Client: My starting design is a minibinder against a bacterial flavodoxin-like domain-containing protein. How does it sit?

The target sequence is MPVDIIAPSHGLIWRQNPQLIVNLYKKWAEYATGPTEAGITLIYGSMYGNTENMMNAVAQGISPTGVPLEIFDAARTHVSHILPSLWTKAGVMIGAPTYEGTLFPPMAQVLEMAALKRVLNKKIAYFGSYGWSGGALKHLQKIVEPVKWELVDSFEFVGKPSDEDLRKGKEFGAAFAELIKAQG

The starting binder is SHHHHYNLTPEQREDLEWMLQGLQIMAAQTRRRLAAIGPDNDPEKYAELEERLQGIEDFIEELRDVLQ

Backbone model:
């Protein structure tokens, strides 16, 4: 918990209101975890097109379910345009490759900002490509742990997706959409 | 009274402004759900959403007071 006075020599000029702020964050958590729309915010990032191709297959799986879907390119969309979808939809589908053992940096930035802005308690699914070894999923889970996002499914594929990979991605998208629909 | 009781840091102000925007969006979503349900189809759910909407609107006013 923050305290009223933290630093002896320079904190006295800018006295904080820690109990007020804590109470406002507690109220936010009460309303931010309330009923959300049974819909999906899909955020994807793609370096070479492989994840974008899979994103299209995943979206094709979601579409027939009737679950509302909004799609954002993490590298080309300012997070302020993604947050309204995140605030109102129950599910988040995250598609991004592994980059140097971690989550694709534009995606990591979006998720870090969502966590900083206290987007709470989402059910999420992840899909992404990797080469030698992964790492993106572990990094993603670390970023969203403070806001208690629950990973309910994941689908990883190697390099360029095969026709079989795309078929599995379509099934993966549909399964996540049915899970979100059942909760709404 | 318009006594200034709050010295917000820039970071605190930014966070509260994001909360305000989020609550406004949640209120709009809740209003759309109320309109779609109607009070007769699921009266228990309708009443629950009305109470949620009122709470959101009260919190919006609290945030506006803190931010002014």
């Amino acid at each position: 918990m923050p305290v009223d006075i933290i630093a002896p020599s320079h904190g006295l000029i800018w006295r904080q209101n820690p109990q007020l702020i804590v109470n406002l964050y507690k109220k936010w958590a009460e309303y931010a975890t309330g009923p959300t729309e049974a819909g999906i915010t899909l955020i994807y990032g793609s370096m070479y097109g492989n994840t974008e191709n899979m994103m299209n297959a995943v979206a094709q799986g979601i579409s027939p379910t009737g679950v509302p879907l909004e799609i954002f390119d993490a590298a080309r969309t300012h997070v302020s345009h993604i947050l309204p979808s995140l605030w109102t939809k129950a599910g988040v589908m995250i598609g991004a490759p592994t980059y140097e053992g971690t989550l694709f940096p534009p995606m990591a930035q979006v998720l870090e900002m969502a966590a900083l802005k206290r987007v709470l308690n989402k059910k999420i699914a992840y899909f992404g490509s990797y080469g030698w070894s992964g790492g993106a999923l572990k990094h993603l889970q670390k970023i969203v742990e403070p806001v208690k996002w629950e990973l309910v499914d994941s689908f990883e594929f190697v390099g360029k997706p095969s026709d079989e990979d795309l078929r599995k991605g379509k099934e993966f998208g549909a399964a996540f959409a049915e899970l979100i629909k059942a909760q709404g | 009274s318009h006594h200034h009781h709050y010295n917000l840091t820039p970071e605190q102000r930014e966070d509260l402004e994001w909360m305000l925007q989020g609550l406004q969006i949640m209120a709009a979503q809740t209003r759309r759900r109320l309109a779609a349900i109607g009070p007769d189809n699921d009266p228990e759910k309708y009443a629950e959403l009305e109470e949620r909407l009122q709470g959101i609107e009260d919190f919006i006013e609290e945030l506006r007071d803190v931010l002014q």

Consultant: Every structure and outcome here is computed, with no measurements behind it. Two binder helices lie against a largely helical surface. On the first, Trp18, Met19, Leu23, Ile25 and Met26 cover a patch around the target's Trp28 and Trp87, while Glu14 and Asp15 pair with its Lys117. On the second, Phe59 rests on the target's Leu24, Lys27, Trp28 and Tyr31. Each round mutates the template, meaning the best binder so far.

Client: Before I order Gln12 to Arg with Glu62 to Val, do they hurt binding?

Consultant: Yes, predicted binding suffers. Gln12 touched the target's Ile21, and Glu62 lay on its Leu24 and formed a salt bridge with its Lys27. Valine cannot keep that bridge, but the variant has no reliable pose, so the cause is uncertain.

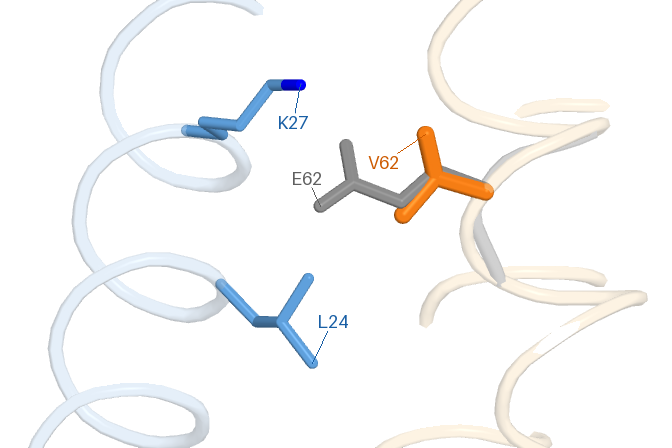
Glu62 to Val, overlaid on the earlier pose near target Leu24 and Lys27, with the old side chain gray, the new orange and target residues blue. Throughout, dashed lines are the polar contacts of just the one model drawn; the discussion ignores those that don't recur across predictions.

Client: Do Tyr6 to His, Ile25 to Ser and Leu63 to Asn push affinity up or down?

Consultant: Far down, by prediction, with no convincing placement. The original residues covered the target's Leu20, its Pro84 and Trp87, and its Leu24, respectively. Smaller or more polar replacements probably cover those greasy surfaces poorly.

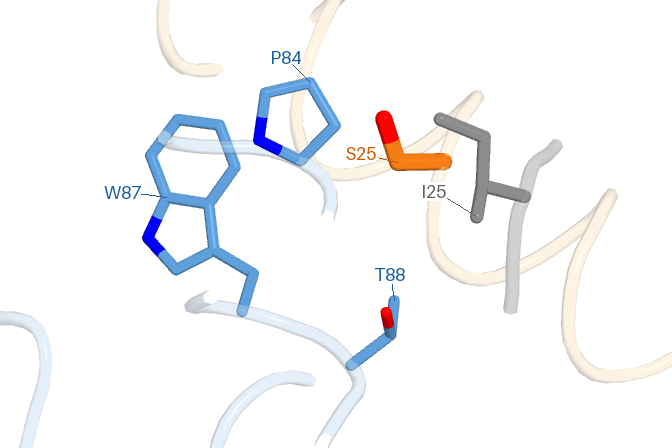
Ile25 to Ser beside target Pro84, Trp87 and Thr88.

Client: How does a variant with Leu23 to Gln, Gln29 to Leu and Arg33 to Trp compare with the template?

Consultant: It falls short in predicted affinity. Gln23 keeps the target's Trp28 and adds its Tyr31, and Trp33 settles on its Pro35 and Thr36. But Leu29, now against target Thr36, cannot make glutamine's hydrogen bond to the target's Thr88 backbone, and binder Asp15 loses its salt bridge. The added packing apparently doesn't compensate.

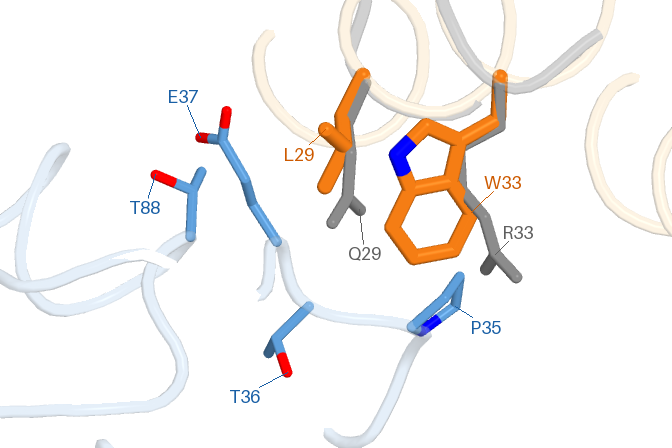
Gln29 to Leu and Arg33 to Trp near target Pro35, Thr36 and Thr88, with the old binder overlaid on the new pose.

Client: With Leu16 to Trp, Gln21 to Ile and Gly55 to Ile, does it hold on as well?

Consultant: No, it is predicted to hold far less well, and its position is unresolved. Leu16 met the target's Leu24, Gln21 its Trp87, and Gly55 grazed its Tyr31. Extra bulk at 16 or 55 may crowd the interface.

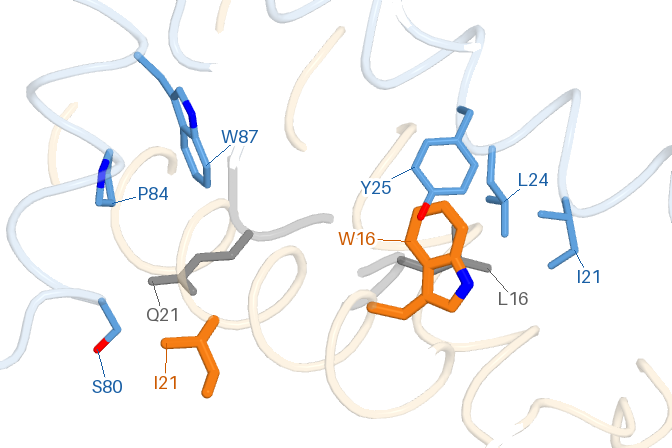
Leu16 to Trp and Gln21 to Ile near target Leu24, Tyr25 and Trp87.

Client: Your verdict on Phe59 to Leu with Leu63 to Arg: tighter, looser or the same?

Consultant: Much looser in the prediction, with no dependable pose. Leucine may fill the phenylalanine's site less fully, and arginine brings charge where Leu63 touched the target's hydrophobic Leu24. Either could be responsible.

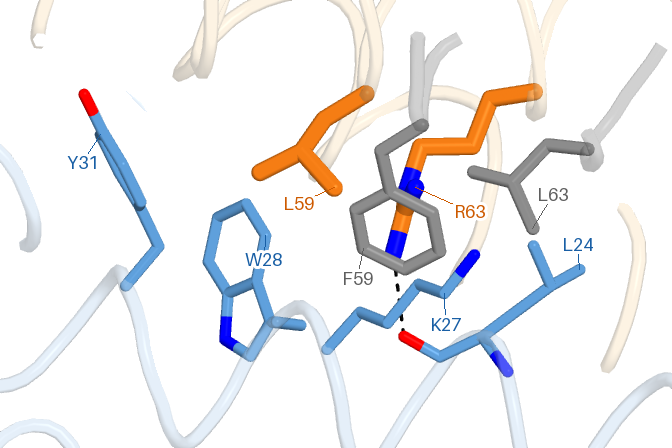
Phe59 to Leu and Leu63 to Arg beside target Leu24, Lys27, Trp28 and Tyr31.

Client: Would Asn7 to Phe, Gln29 to Arg and Phe59 to Ile hurt binding?

Consultant: Yes, predicted binding suffers badly, and no clear arrangement emerges. Asn7 hardly touched the target. Arginine may disturb Gln29's hydrogen bond, and isoleucine, branched near the backbone, may fit awkwardly against the target's Trp28.

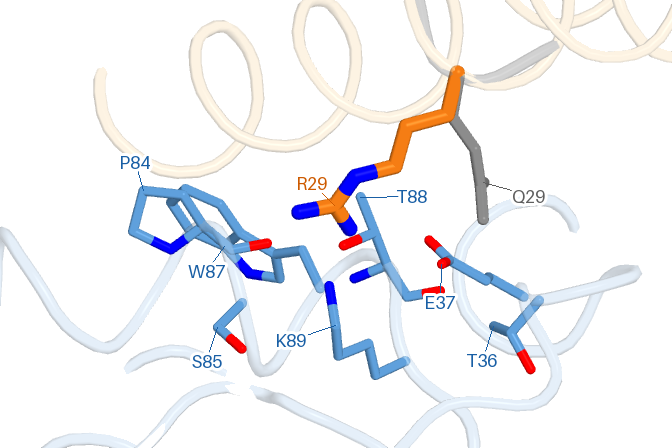
Gln29 to Arg, overlaid on the earlier pose near target Glu37, Thr88 and Lys89.

Client: Which way do Asn7 to Phe, Gln12 to Trp and Met19 to Ala move affinity?

Consultant: Sharply down, as modelled, without a trustworthy pose. Alanine cannot span the target's Tyr25 and Trp28 as Met19 did. That is a plausible cause, though the two new aromatic rings could contribute.

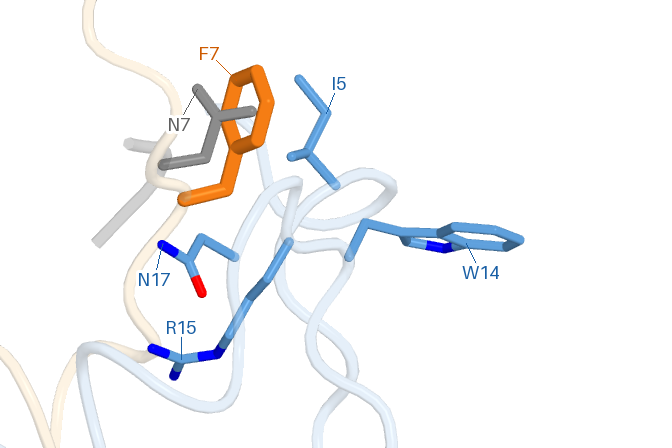
Asn7 to Phe near target Trp14, Arg15 and Asn17.

Client: How does Gly55 to Ala with Phe59 to Trp compare?

Consultant: Its predicted affinity falls far short of the template's. Both mutations add volume near the target's Tyr31, so I suspect crowding, but there is no settled pose to check.

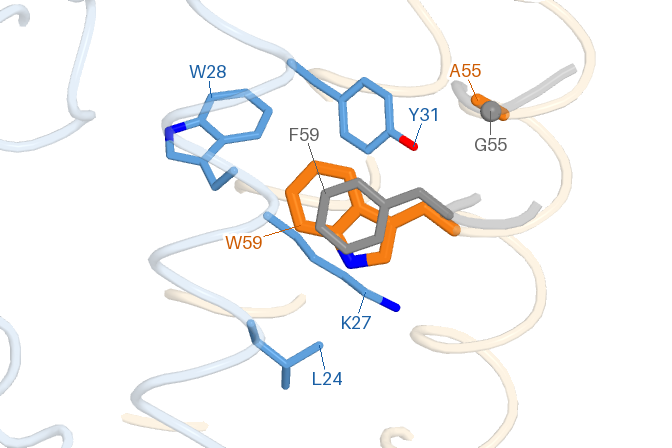
Phe59 to Trp and Gly55 to Ala beside target Leu24, Lys27, Trp28 and Tyr31.

Client: Does it hold on as well with Asp15 to Asn and Trp18 to Glu?

Consultant: No, the predicted hold is weaker and the placement uncertain. Asparagine lacks the charge that paired with the target's Lys117. Glutamate is a poor substitute for a ring that covered the target's Ser80, Leu83, Trp87 and Lys117.

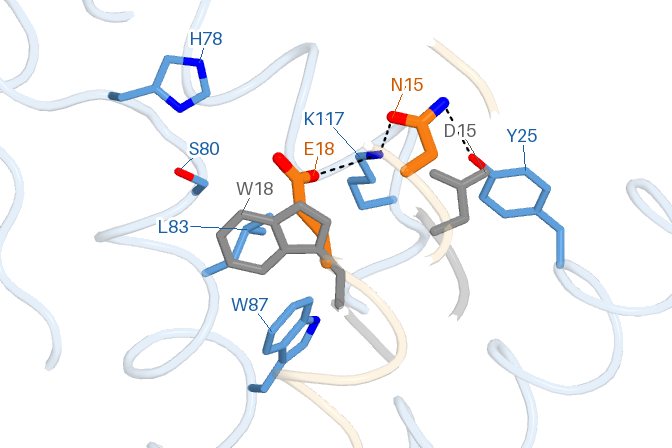
Trp18 to Glu and Asp15 to Asn near target Tyr25, Leu83, Trp87 and Lys117.

Client: And your verdict on Gln12 to Asp with Gly22 to Val?

Consultant: Tighter, by prediction, so this becomes the template. Asp12 trades contact with the target's Ile21 for a hydrogen bond to its Tyr25. Val22 nestles against the target's Trp28, Pro84 and Trp87, apparently filling space that glycine left empty. The binder also shifts, pairing its Arg32 with target Glu37, so credit is hard to divide.

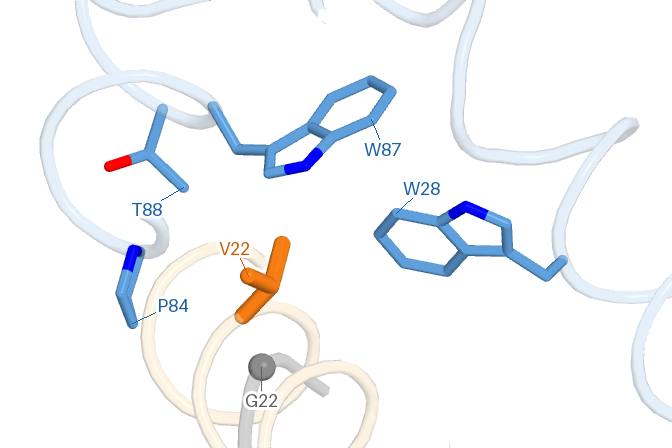
Gly22 to Val among target Trp28, Pro84 and Trp87.

Client: Before I order Gln29 to Glu with Glu62 to Phe, will binding suffer?

Consultant: Yes, severely in the prediction, leaving no credible pose. In this template Gln29 hydrogen-bonds to the target's Glu37 and Thr88 backbone. Glutamate cannot donate those bonds and may repel that acid. Phe62 also replaces the salt bridge to target Lys27 with a rigid ring.

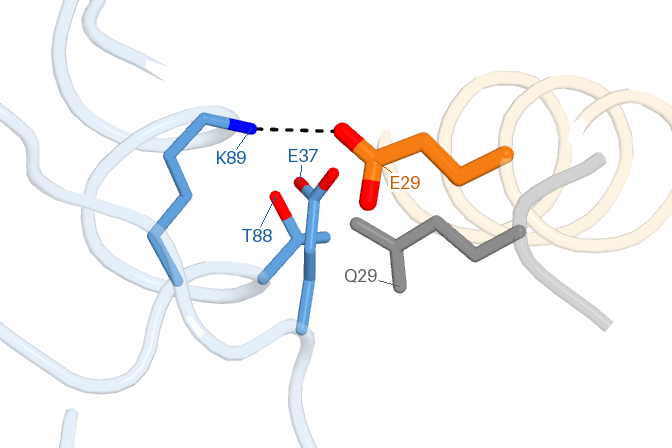
Gln29 to Glu near target Glu37, Thr88 and Lys89.

Client: Do Leu23 to Met and Glu62 to Met send affinity up or down?

Consultant: Up, as computed, and both carry forward. Met23 keeps the target's Trp28 and Tyr31 and reaches its Ala32, perhaps thanks to its longer, flexible chain. Met62 stays on target Leu24 without the salt bridge, so that bridge looks dispensable. Binder Trp18 gains packing, while the hydrogen bonds from Asp12 and Asp15 to target Tyr25 disappear.

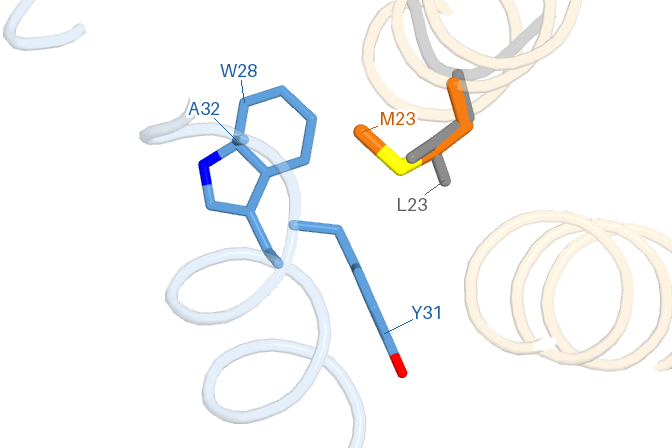
Leu23 to Met beside target Trp28, Tyr31 and Ala32.

Client: Where would Met19 to Gln, Val22 to Asp and Phe59 to Tyr stand against this template?

Consultant: Far below it in predicted affinity, with no firm placement. All three original residues touched the target's Trp28. Burying polar groups there, especially a charge, probably costs their interactions with water for little return.

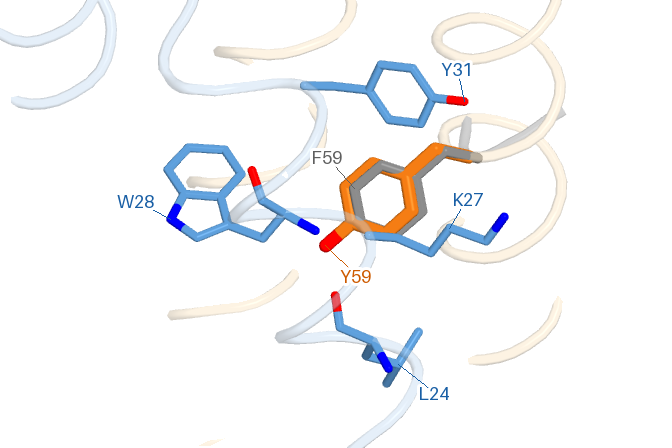
Phe59 to Tyr, overlaid on the earlier pose beside target Leu24, Lys27, Trp28 and Tyr31.

Client: Does it hold on as well with Asn7 to Gln and Phe59 to His?

Consultant: No, the modelled hold is far weaker. Gln7 stays marginal, while His59 keeps phenylalanine's partners, adds the target's Tyr31 and hydrogen-bonds to its Leu24 backbone. Binder Met23 and Met26 lose target Ala32, and Arg52 loses its bond to the target's Tyr31 backbone. These contacts hardly explain so large a drop, though a polar ring may suit this site poorly.

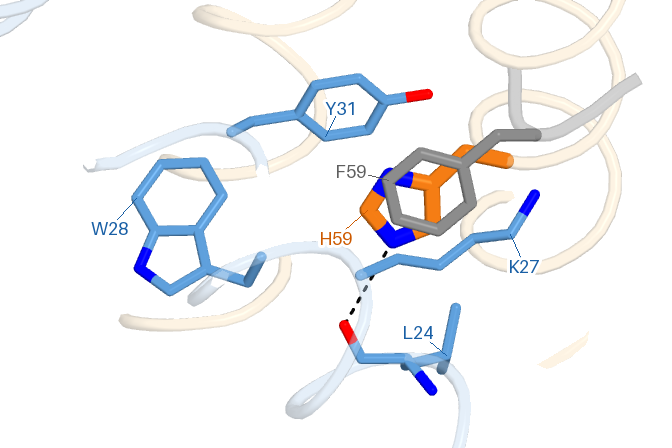
Phe59 to His beside target Leu24, Lys27, Trp28 and Tyr31.

Client: Gln21 to Leu with Val22 back to Gly: tighter, looser or the same?

Consultant: About the same in the prediction, so the template stays. Glycine gives up valine's packing, but Leu21 moves from the target's Pro84 to its Trp87, joined there by binder Ile25, and Met26 regains target Trp28. Neighbors may be compensating, so Val22 doesn't look indispensable.

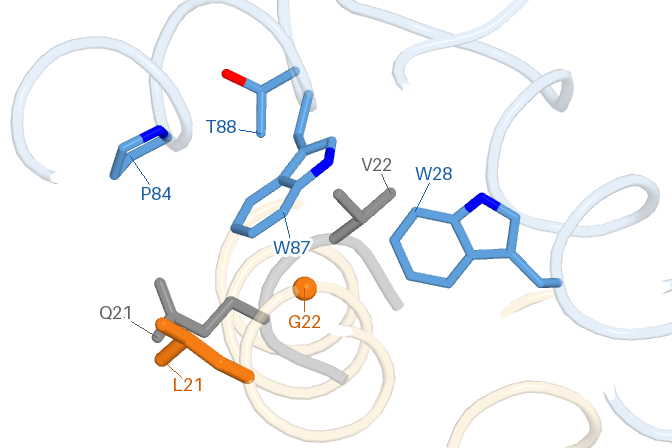
Val22 to Gly and Gln21 to Leu near target Trp28, Pro84 and Trp87.

Client: Would Gln21 to Leu with Gly55 to Phe hurt binding?

Consultant: Yes, predicted binding drops steeply, and the pose is undetermined. Leu21 was tolerated last round, albeit alongside Gly22, so suspicion falls on Phe55. Glycine there just brushed the target's Tyr31, and a ring may not fit.

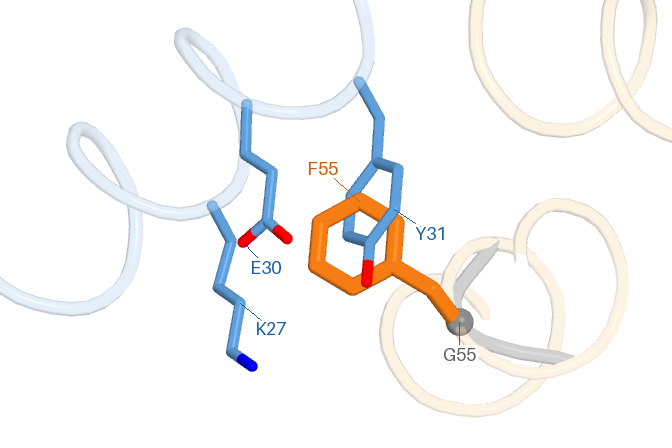
Gly55 to Phe, overlaid on the earlier pose near target Lys27, Glu30 and Tyr31.

Client: What do Asp15 to Glu, Glu50 to Gln and Phe59 to Met do to affinity?

Consultant: They raise it, by prediction, giving a new template. Met59 keeps the target's Leu24, Lys27 and Trp28, perhaps adapting to them as a ring cannot. Glu15 loses the salt bridge to target Lys117, and position 50 has no steady contact either way. Binder Leu8 gains target Ile13, and Asp12 gains target Gly11 and the Leu12 backbone, while several contacts with target Pro84 go. No single mutation can claim the gain.

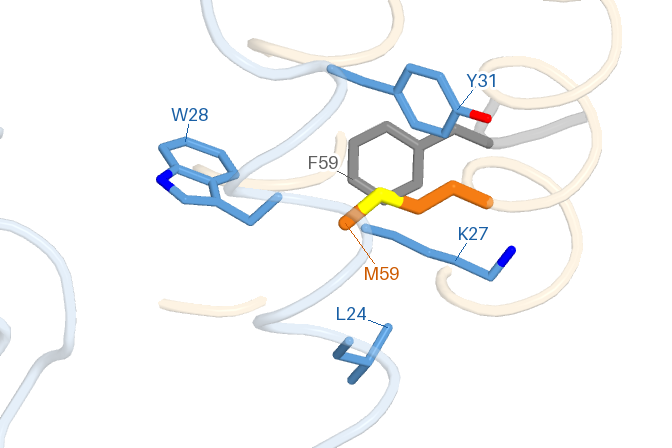
Phe59 to Met beside target Leu24, Lys27, Trp28 and Tyr31.

Client: How does Glu14 to Tyr with Glu15 to Arg compare with the template?

Consultant: It falls far short in predicted affinity. Tyr14 loses glutamate's salt bridge to the target's Lys117, and Arg15, like Glu15, only skims the surface. Removing both acids and adding a positive charge probably suits that lysine's neighborhood poorly.

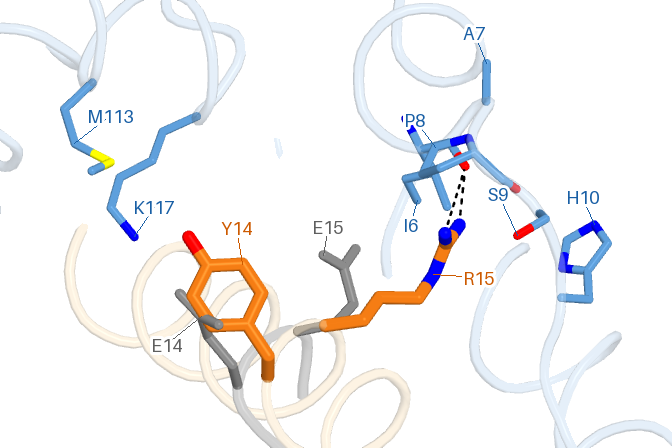
Glu15 to Arg and Glu14 to Tyr near target Pro8, Met113 and Lys117.

Client: Which design comes out best overall?

Consultant: The template carrying Asp12, Glu15, Val22, Met23, Gln50, Met59 and Met62. It is predicted to bind far better than the start, with a confidently modelled interface.

Its sequence is SHHHHYNLTPEDREELEWMLQVMQIMAAQTRRRLAAIGPDNDPEKYAELQERLQGIEDMIEMLRDVLQ

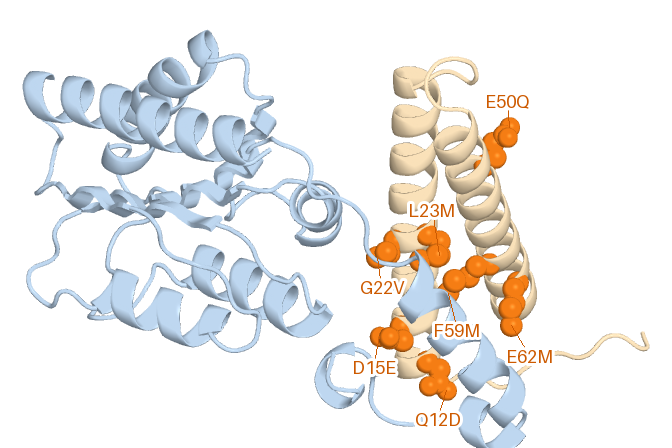
The final complex, with the target pale blue, the binder pale orange and side chains that differ from the start as orange spheres.

Client: So what does this target want from a binder?

Consultant: The predictions favor a hydrophobic center. Binder Trp18, Val22 and Ile25 cover the target's Trp87, and Met19, Val22 and Met23 cover its Trp28. Met59, Met62 and Leu63 gather on its Leu24, with Ile56 on its Tyr31. At 59, methionine is the only replacement found in an improved design.

Around the rim, they favor matched polar groups: binder Glu14 with target Lys117, Gln29 and Arg32 with target Glu37, Asp12 with the backbone of target Leu12 and Ile13, and Arg52 with the backbone around target Tyr31.

They argue against polar groups in the center, anything larger than glycine at 55, and losing the acid at 14 or the glutamine at 29. Since every round combines mutations, these preferences remain inferences.